# Designing a minibinder against a Pelagibaculum spongiae nitrogen fixation protein

Target, nitrogen fixation protein from Pelagibaculum spongiae: MKANKVKIAISSLNGQIVTGQPGRCPKFIVFTVENRKIMSEKIIELTEDQLLSVAEQDQPHPLDGVSVLIASGVGEGFVAKMAKREIKALATSLTGPRIAAQCYLSDTLPLKAARKSKSK

Starting binder: DNSRKLLYAVSMLWEKMDGEGIFQKFLDGELPFDEKKLKKLFIKYSGKYDDKMFKMFVKIVRADIKADQQ

Predicted structure:
Amino acid sequence: MKANKVKIAISSLNGQIVTGQPGRCPKFIVFTVENRKIMSEKIIELTEDQLLSVAEQDQPHPLDGVSVLIASGVGEGFVAKMAKREIKALATSLTGPRIAAQCYLSDTLPLKAARKSKSK
Amino acid sequence: DNSRKLLYAVSMLWEKMDGEGIFQKFLDGELPFDEKKLKKLFIKYSGKYDDKMFKMFVKIVRADIKADQQ
Repeated sequence: MKANKVKIAISSLNGQIVTGQPGRCPKFIVFTVENRKIMSEKIIELTEDQLLSVAEQDQPHPLDGVSVLIASGVGEGFVAKMAKREIKALATSLTGPRIAAQCYLSDTLPLKAARKSKSK
Repeated sequence: DNSRKLLYAVSMLWEKMDGEGIFQKFLDGELPFDEKKLKKLFIKYSGKYDDKMFKMFVKIVRADIKADQQ
């Protein structure tokens, strides 16, 4: 059965612009999408222990059910960590959270390469 | 509550430091993960010392670095 409902999380420290380093970000704007249309948005705030870099992999999480996470930058380790939660982590040069979500849905989201996590 | 305000303050501090390349310096080994040096950096960027804020800062920085490694 194909799911027509998708949730897109945007890391946004101040709730207004897309911010980087989503693993340490305590605030996400979450868009609920049905049939490629944004139906609603809400703010999800994380506690210290719920930060994506800190949270235990096998515990319930406030961002469970999110399929895509968009930030202004992501590391390769973070991308791999999110893939284990079935979340696709993407980095974009766009600064508007709603515009970024809309561009993702129309396959026009400009993407940035994930940062390499290892020193040589 | 005060814990939430502290978390946002730490997050903004670390975002500022990362924007000035401090995170990459930790990854490259140019800056050791040493509590004494971390405290100096913390005070430099926050302008003051707060034990609860510093302990949270260290925890988040350590987790962020570990998450960027395999």

The structures and binding effects described here may be plausible, but all were computed and none was measured.

## Round 1: Y8→W, K59→R, A67→E

Together, these substitutions raised predicted affinity and became the running best. On helix 4, A67 had only rested against target S53; E67 hydrogen-bonded to it, reached F78 and formed a salt bridge with K81. R59 kept lysine's salt bridges to target E48 and D49. On helix 1, W8 merely grazed target L13, giving up tyrosine's packing on P26 and K27 and its hydrogen bond to E45. Position 67 was the likeliest source of the gain, though it was not changed alone.

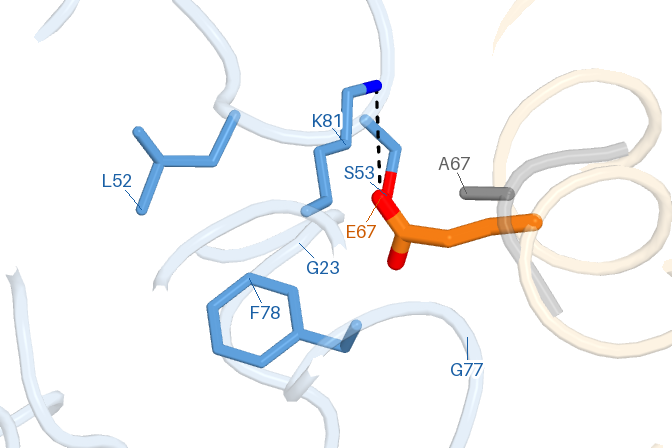
A67→E near target S53, F78 and K81, with the old side chain gray, the new one orange and target residues blue. Only one of the repeated predictions is pictured each time, with dashes for its possible hydrogen bonds; the text follows the consensus of the predictions, so the two can differ.

## Round 2: D64→E

Predicted binding was much weaker, and the substitution was dropped. D64, on helix 4, had packed against target R24 and formed a salt bridge with it. Glutamate kept the charge, yet the complex could not be modelled reliably, suggesting little room for a longer side chain.

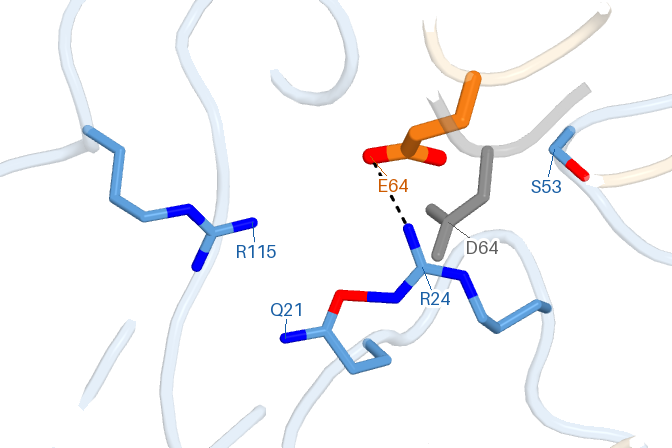
D64→E near target Q21, R24 and S53.

## Round 3: W8→I, L13→I, E67→A

This variant was a far poorer predicted binder and was set aside. A67 retained packing on target S53 but lost the hydrogen bond and the reach to F78 and K81. I8 touched target P26 instead of L13, while the binder's own residue 13 made no lasting contact in either form. Shortening residue 67 probably contributed to the loss.

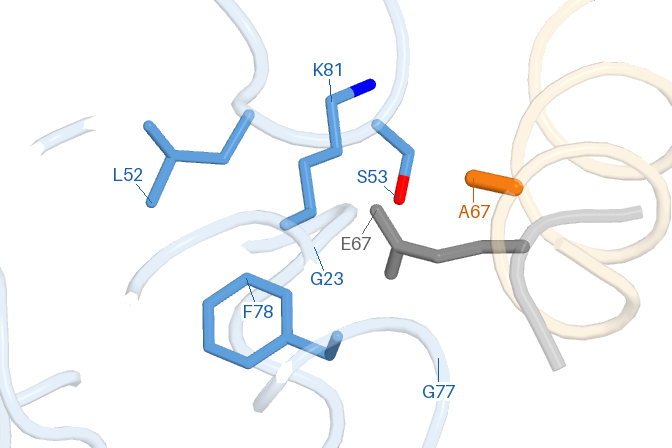
E67→A near target S53, F78 and K81.

## Round 4: Q24→D, E67→K

The predicted effect was strongly negative, so the running best stood. Q24, on helix 2, had only brushed target R115, whereas E67 had paired with target K81. A lysine there could repel K81, but the variant had no dependable placement, and the substitutions' effects could not be separated.

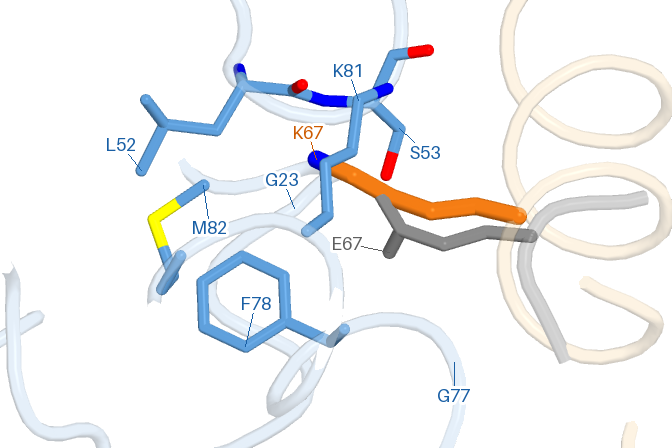
E67→K near target S53, F78 and K81, overlaid on the earlier pose.

## Round 5: S11→W, Q24→W, I60→M

By the model, this design was much less likely to bind, and it was discarded. S11 had sat against target P26 and I60 against L51, with Q24 at the fringe. No trustworthy complex emerged. Tryptophan may have crowded the space that serine occupied, although either other substitution could have been responsible.

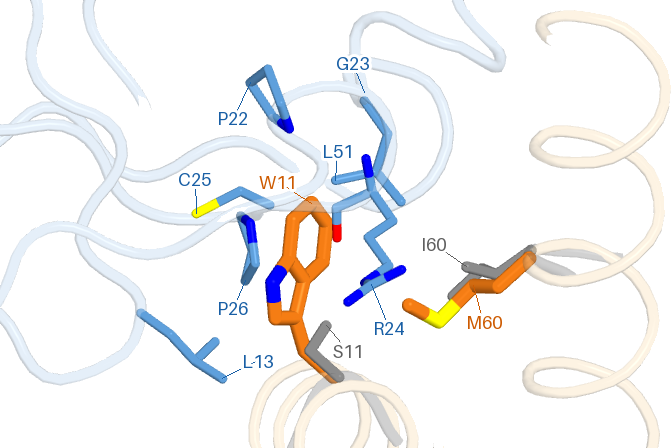
S11→W and I60→M near target L13, P26 and L51, overlaid on the earlier pose.

## Round 6: D18→H, A63→Y

Predicted affinity fell sharply, and neither substitution was kept. D18, on helix 1, had hydrogen-bonded to target Q21 and formed a salt bridge with R24; A63 had packed on target S53. The new binding arrangement was uncertain. Histidine removed a negative charge and tyrosine added considerable bulk, and either could have been costly.

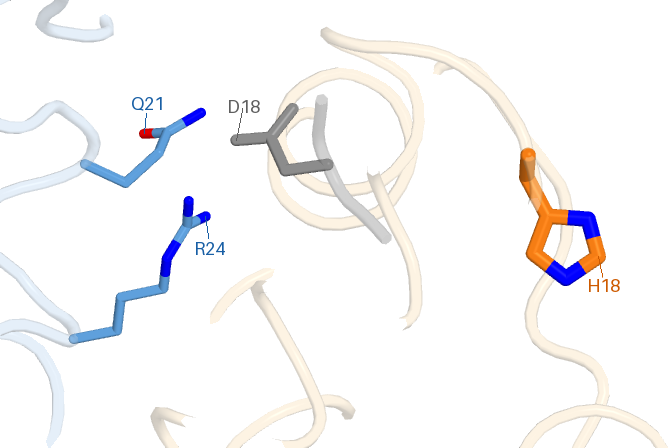
D18→H near target Q21 and R24, overlaid on the earlier pose.

## Round 7: E15→Q

This substitution made predicted binding far weaker and was rejected. E15, on helix 1, had packed on target L13 and formed a salt bridge with R24. Glutamine has nearly the same shape but is neutral, so the failure to model a reliable complex suggested that negative charge mattered in this region.

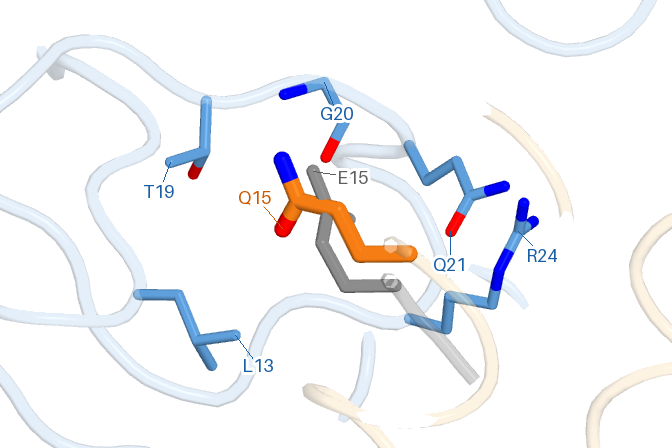
E15→Q near target L13, Q21 and R24.

## Round 8: Q24→M

The result was a much poorer predicted binder, leaving the running best unchanged. Q24 had scarcely touched target R115, yet with methionine the binder had no convincing placement. The contacts did not explain so large an effect.

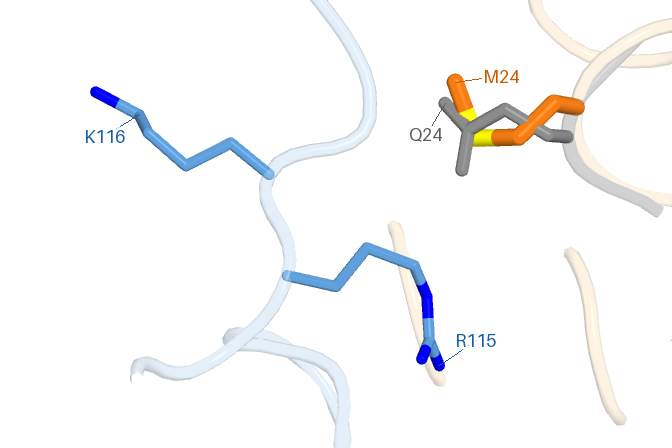
Q24→M near target R115 and K116, overlaid on the earlier pose.

## Round 9: D64→S, E67→N, Q69→E

The combination had a large negative predicted effect and was abandoned. It removed the charges that had paired D64 with target R24 and E67 with target K81; Q69 had only skimmed target S117 and K118. With no reliable structure, the lost pairings were a plausible but unconfirmed cause.

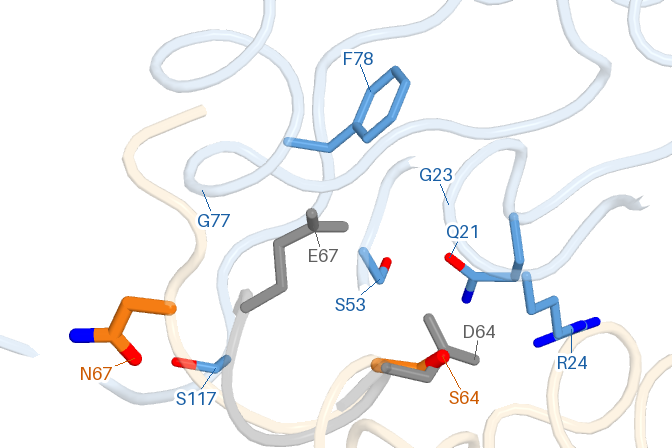
E67→N and D64→S near target R24, S53 and F78, overlaid on the earlier pose.

## Round 10: R59→N

Predicted affinity was far lower, so arginine stayed. R59, like the original lysine, had packed on target E48 and formed salt bridges with E48 and D49. Asparagine is short and neutral, and it yielded no credible complex. This acidic patch appeared to need a long, positively charged partner.

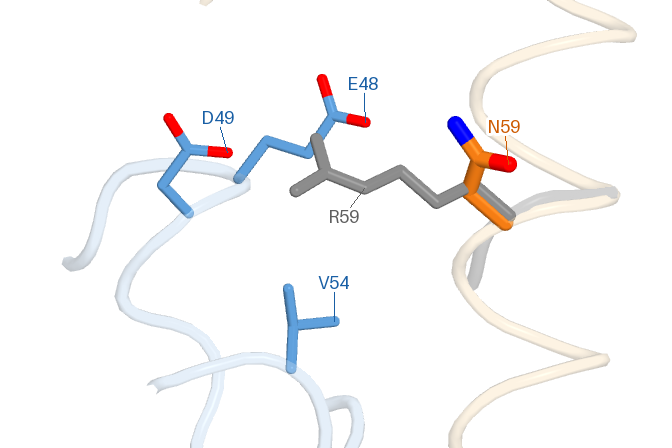
R59→N near target E48 and D49, overlaid on the earlier pose.

## Round 11: E67→M, D68→E

Predicted binding was stronger, and this pair entered the running best. M67 gave up the hydrogen bond to target S53 and the salt bridge to K81, but packed on S53, G77, F78 and K81. Position 67 therefore did not require a charge. E68 exchanged aspartate's salt bridge to target R115 for packing on G75 and G77, hydrogen bonds to the backbone of G77 and F78, and a backbone hydrogen bond with S117. Its extra length probably let the carboxylate reach backbone amides at the start of a target helix, though the credit could not be divided between the substitutions.

Elsewhere, binder F23 met target R24, while E15 lost its salt bridge to R24. That particular pairing was evidently dispensable here.

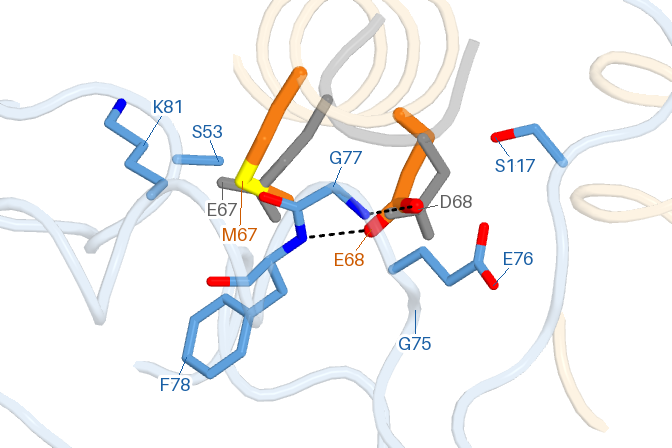
D68→E and E67→M near target S53, G77, F78 and K81.

## Round 12: W14→M

The model rated this variant more likely to bind, and it became the running best. W14, on helix 1, had by now kept only marginal contact with target R24, whereas M14 packed against it. A flexible methionine may have fitted along the arginine better than a rigid ring. Nearby, binder I60 gained contact with target E48, while L7 lost it.

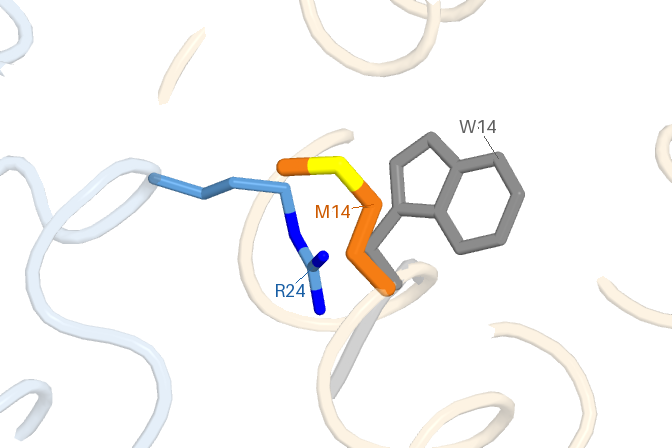
W14→M beside target R24.

## Round 13: L7→W, M56→N

The predicted effect was heavily negative, and the pair was not retained. W7 kept leucine's packing on target P26 and T47 and added E48; N56 still touched target E48 and added a hydrogen bond. However, binder R4 lost its salt bridge to target E45, and R59 stopped packing on E48. The new contacts may have come at the expense of more useful ones.

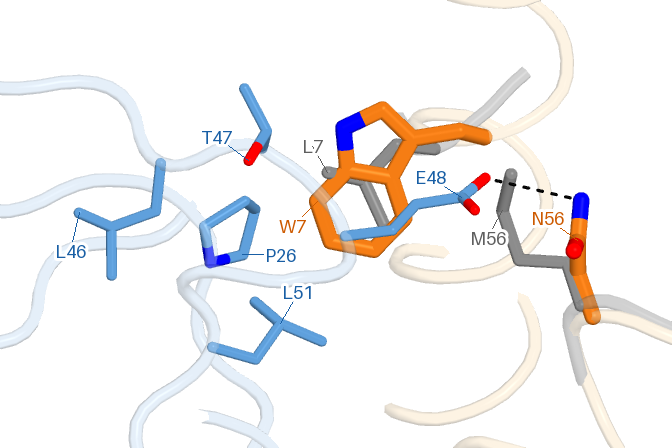
L7→W and M56→N near target P26, T47 and E48.

## Round 14: F23→L, A63→V

Predicted affinity dropped steeply, and the running best was kept. F23, on helix 2, had packed on target R24, which L23 hardly reached. V63 added target S53 to alanine's contact with V54, but the binder shifted. Binder W8 lost its packing on target L13, I60 on E48, and D64 on R24. The missing ring or the bulkier residue 63 may have unseated the interface.

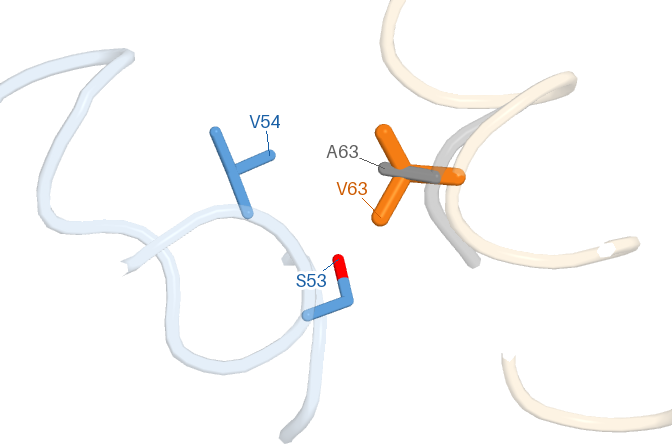
A63→V near target S53 and V54.

## Round 15: S11→Q, D64→Q, Q70→Y

This design was far less likely to bind, by the model, and was not carried forward. S11 had packed on target P26, and D64 on R24 and S53, with a salt bridge to R24; terminal Q70 had no stable contact. The variant could not be placed with confidence. Enlarging residue 11 and neutralizing residue 64 were both plausible causes.

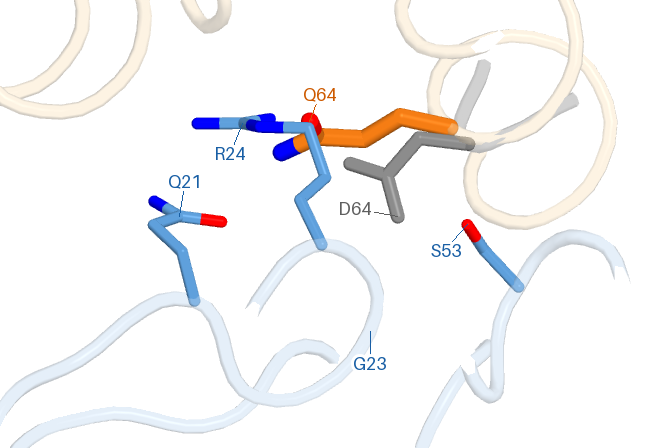
D64→Q near target Q21, R24 and S53, overlaid on the earlier pose.

## Round 16: S3→E, W8→Y, L13→I

These substitutions gave a better predicted binder and were kept. W8 had packed on target L13 and N14; the restored tyrosine lay against L13, P26, K27 and E45, and hydrogen-bonded to E45 again. Binder L7 also regained target E48, and S11 regained target L13. Binder residues 3 and 13 had no persistent target contact before or after, so Y8 was the likeliest contributor, although it was not isolated.

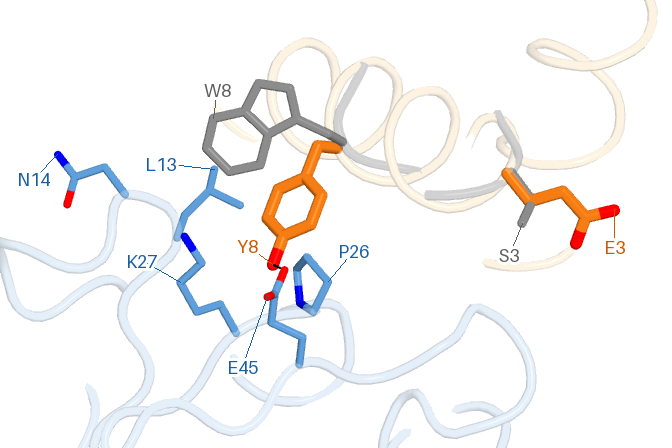
W8→Y and S3→E, shown with target L13, P26, K27 and E45.

## The overall best design

The round 16 design had far higher predicted affinity than the start and a confidently modelled interface. Its net substitutions were S3→E, L13→I, W14→M, K59→R, A67→M and D68→E.

Final binder: DNERKLLYAVSMIMEKMDGEGIFQKFLDGELPFDEKKLKKLFIKYSGKYDDKMFKMFVRIVRADIKMEQQ

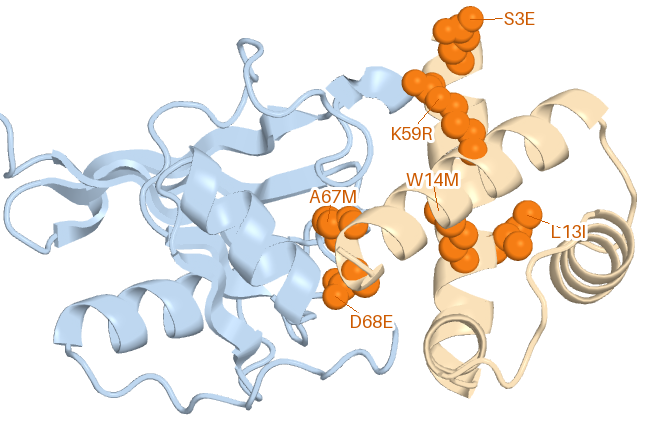
The final complex, with the target pale blue, the binder pale orange and side chains that differ from the start as orange spheres.

## What this target wanted from a binder

The predictions favored an interface carried by binder helices 1 and 4. Around target R24, they favored acidic D18 and D64, with packing from M14 and F23 and with E15 retained nearby. Target E48 and D49 suited a long, positive side chain at binder position 59, flanked by hydrophobic M56 and I60, while target E45 paired with binder R4.

Near target L13 and P26, the favored binder residues were L7, a small S11, and Y8, whose hydroxyl could reach target E45. Further along helix 4, the predictions favored a small A63, a long M67 against target F78 and K81, and E68 reaching the target backbone at residues 76–78.

Substitutions to avoid, on the evidence of single changes, were D64→E, E15→Q, R59→N and the unexplained Q24→M. Added bulk at binder positions 7, 11 and 63, and lysine at 67, also accompanied much weaker predicted binding, but only in combination with other substitutions.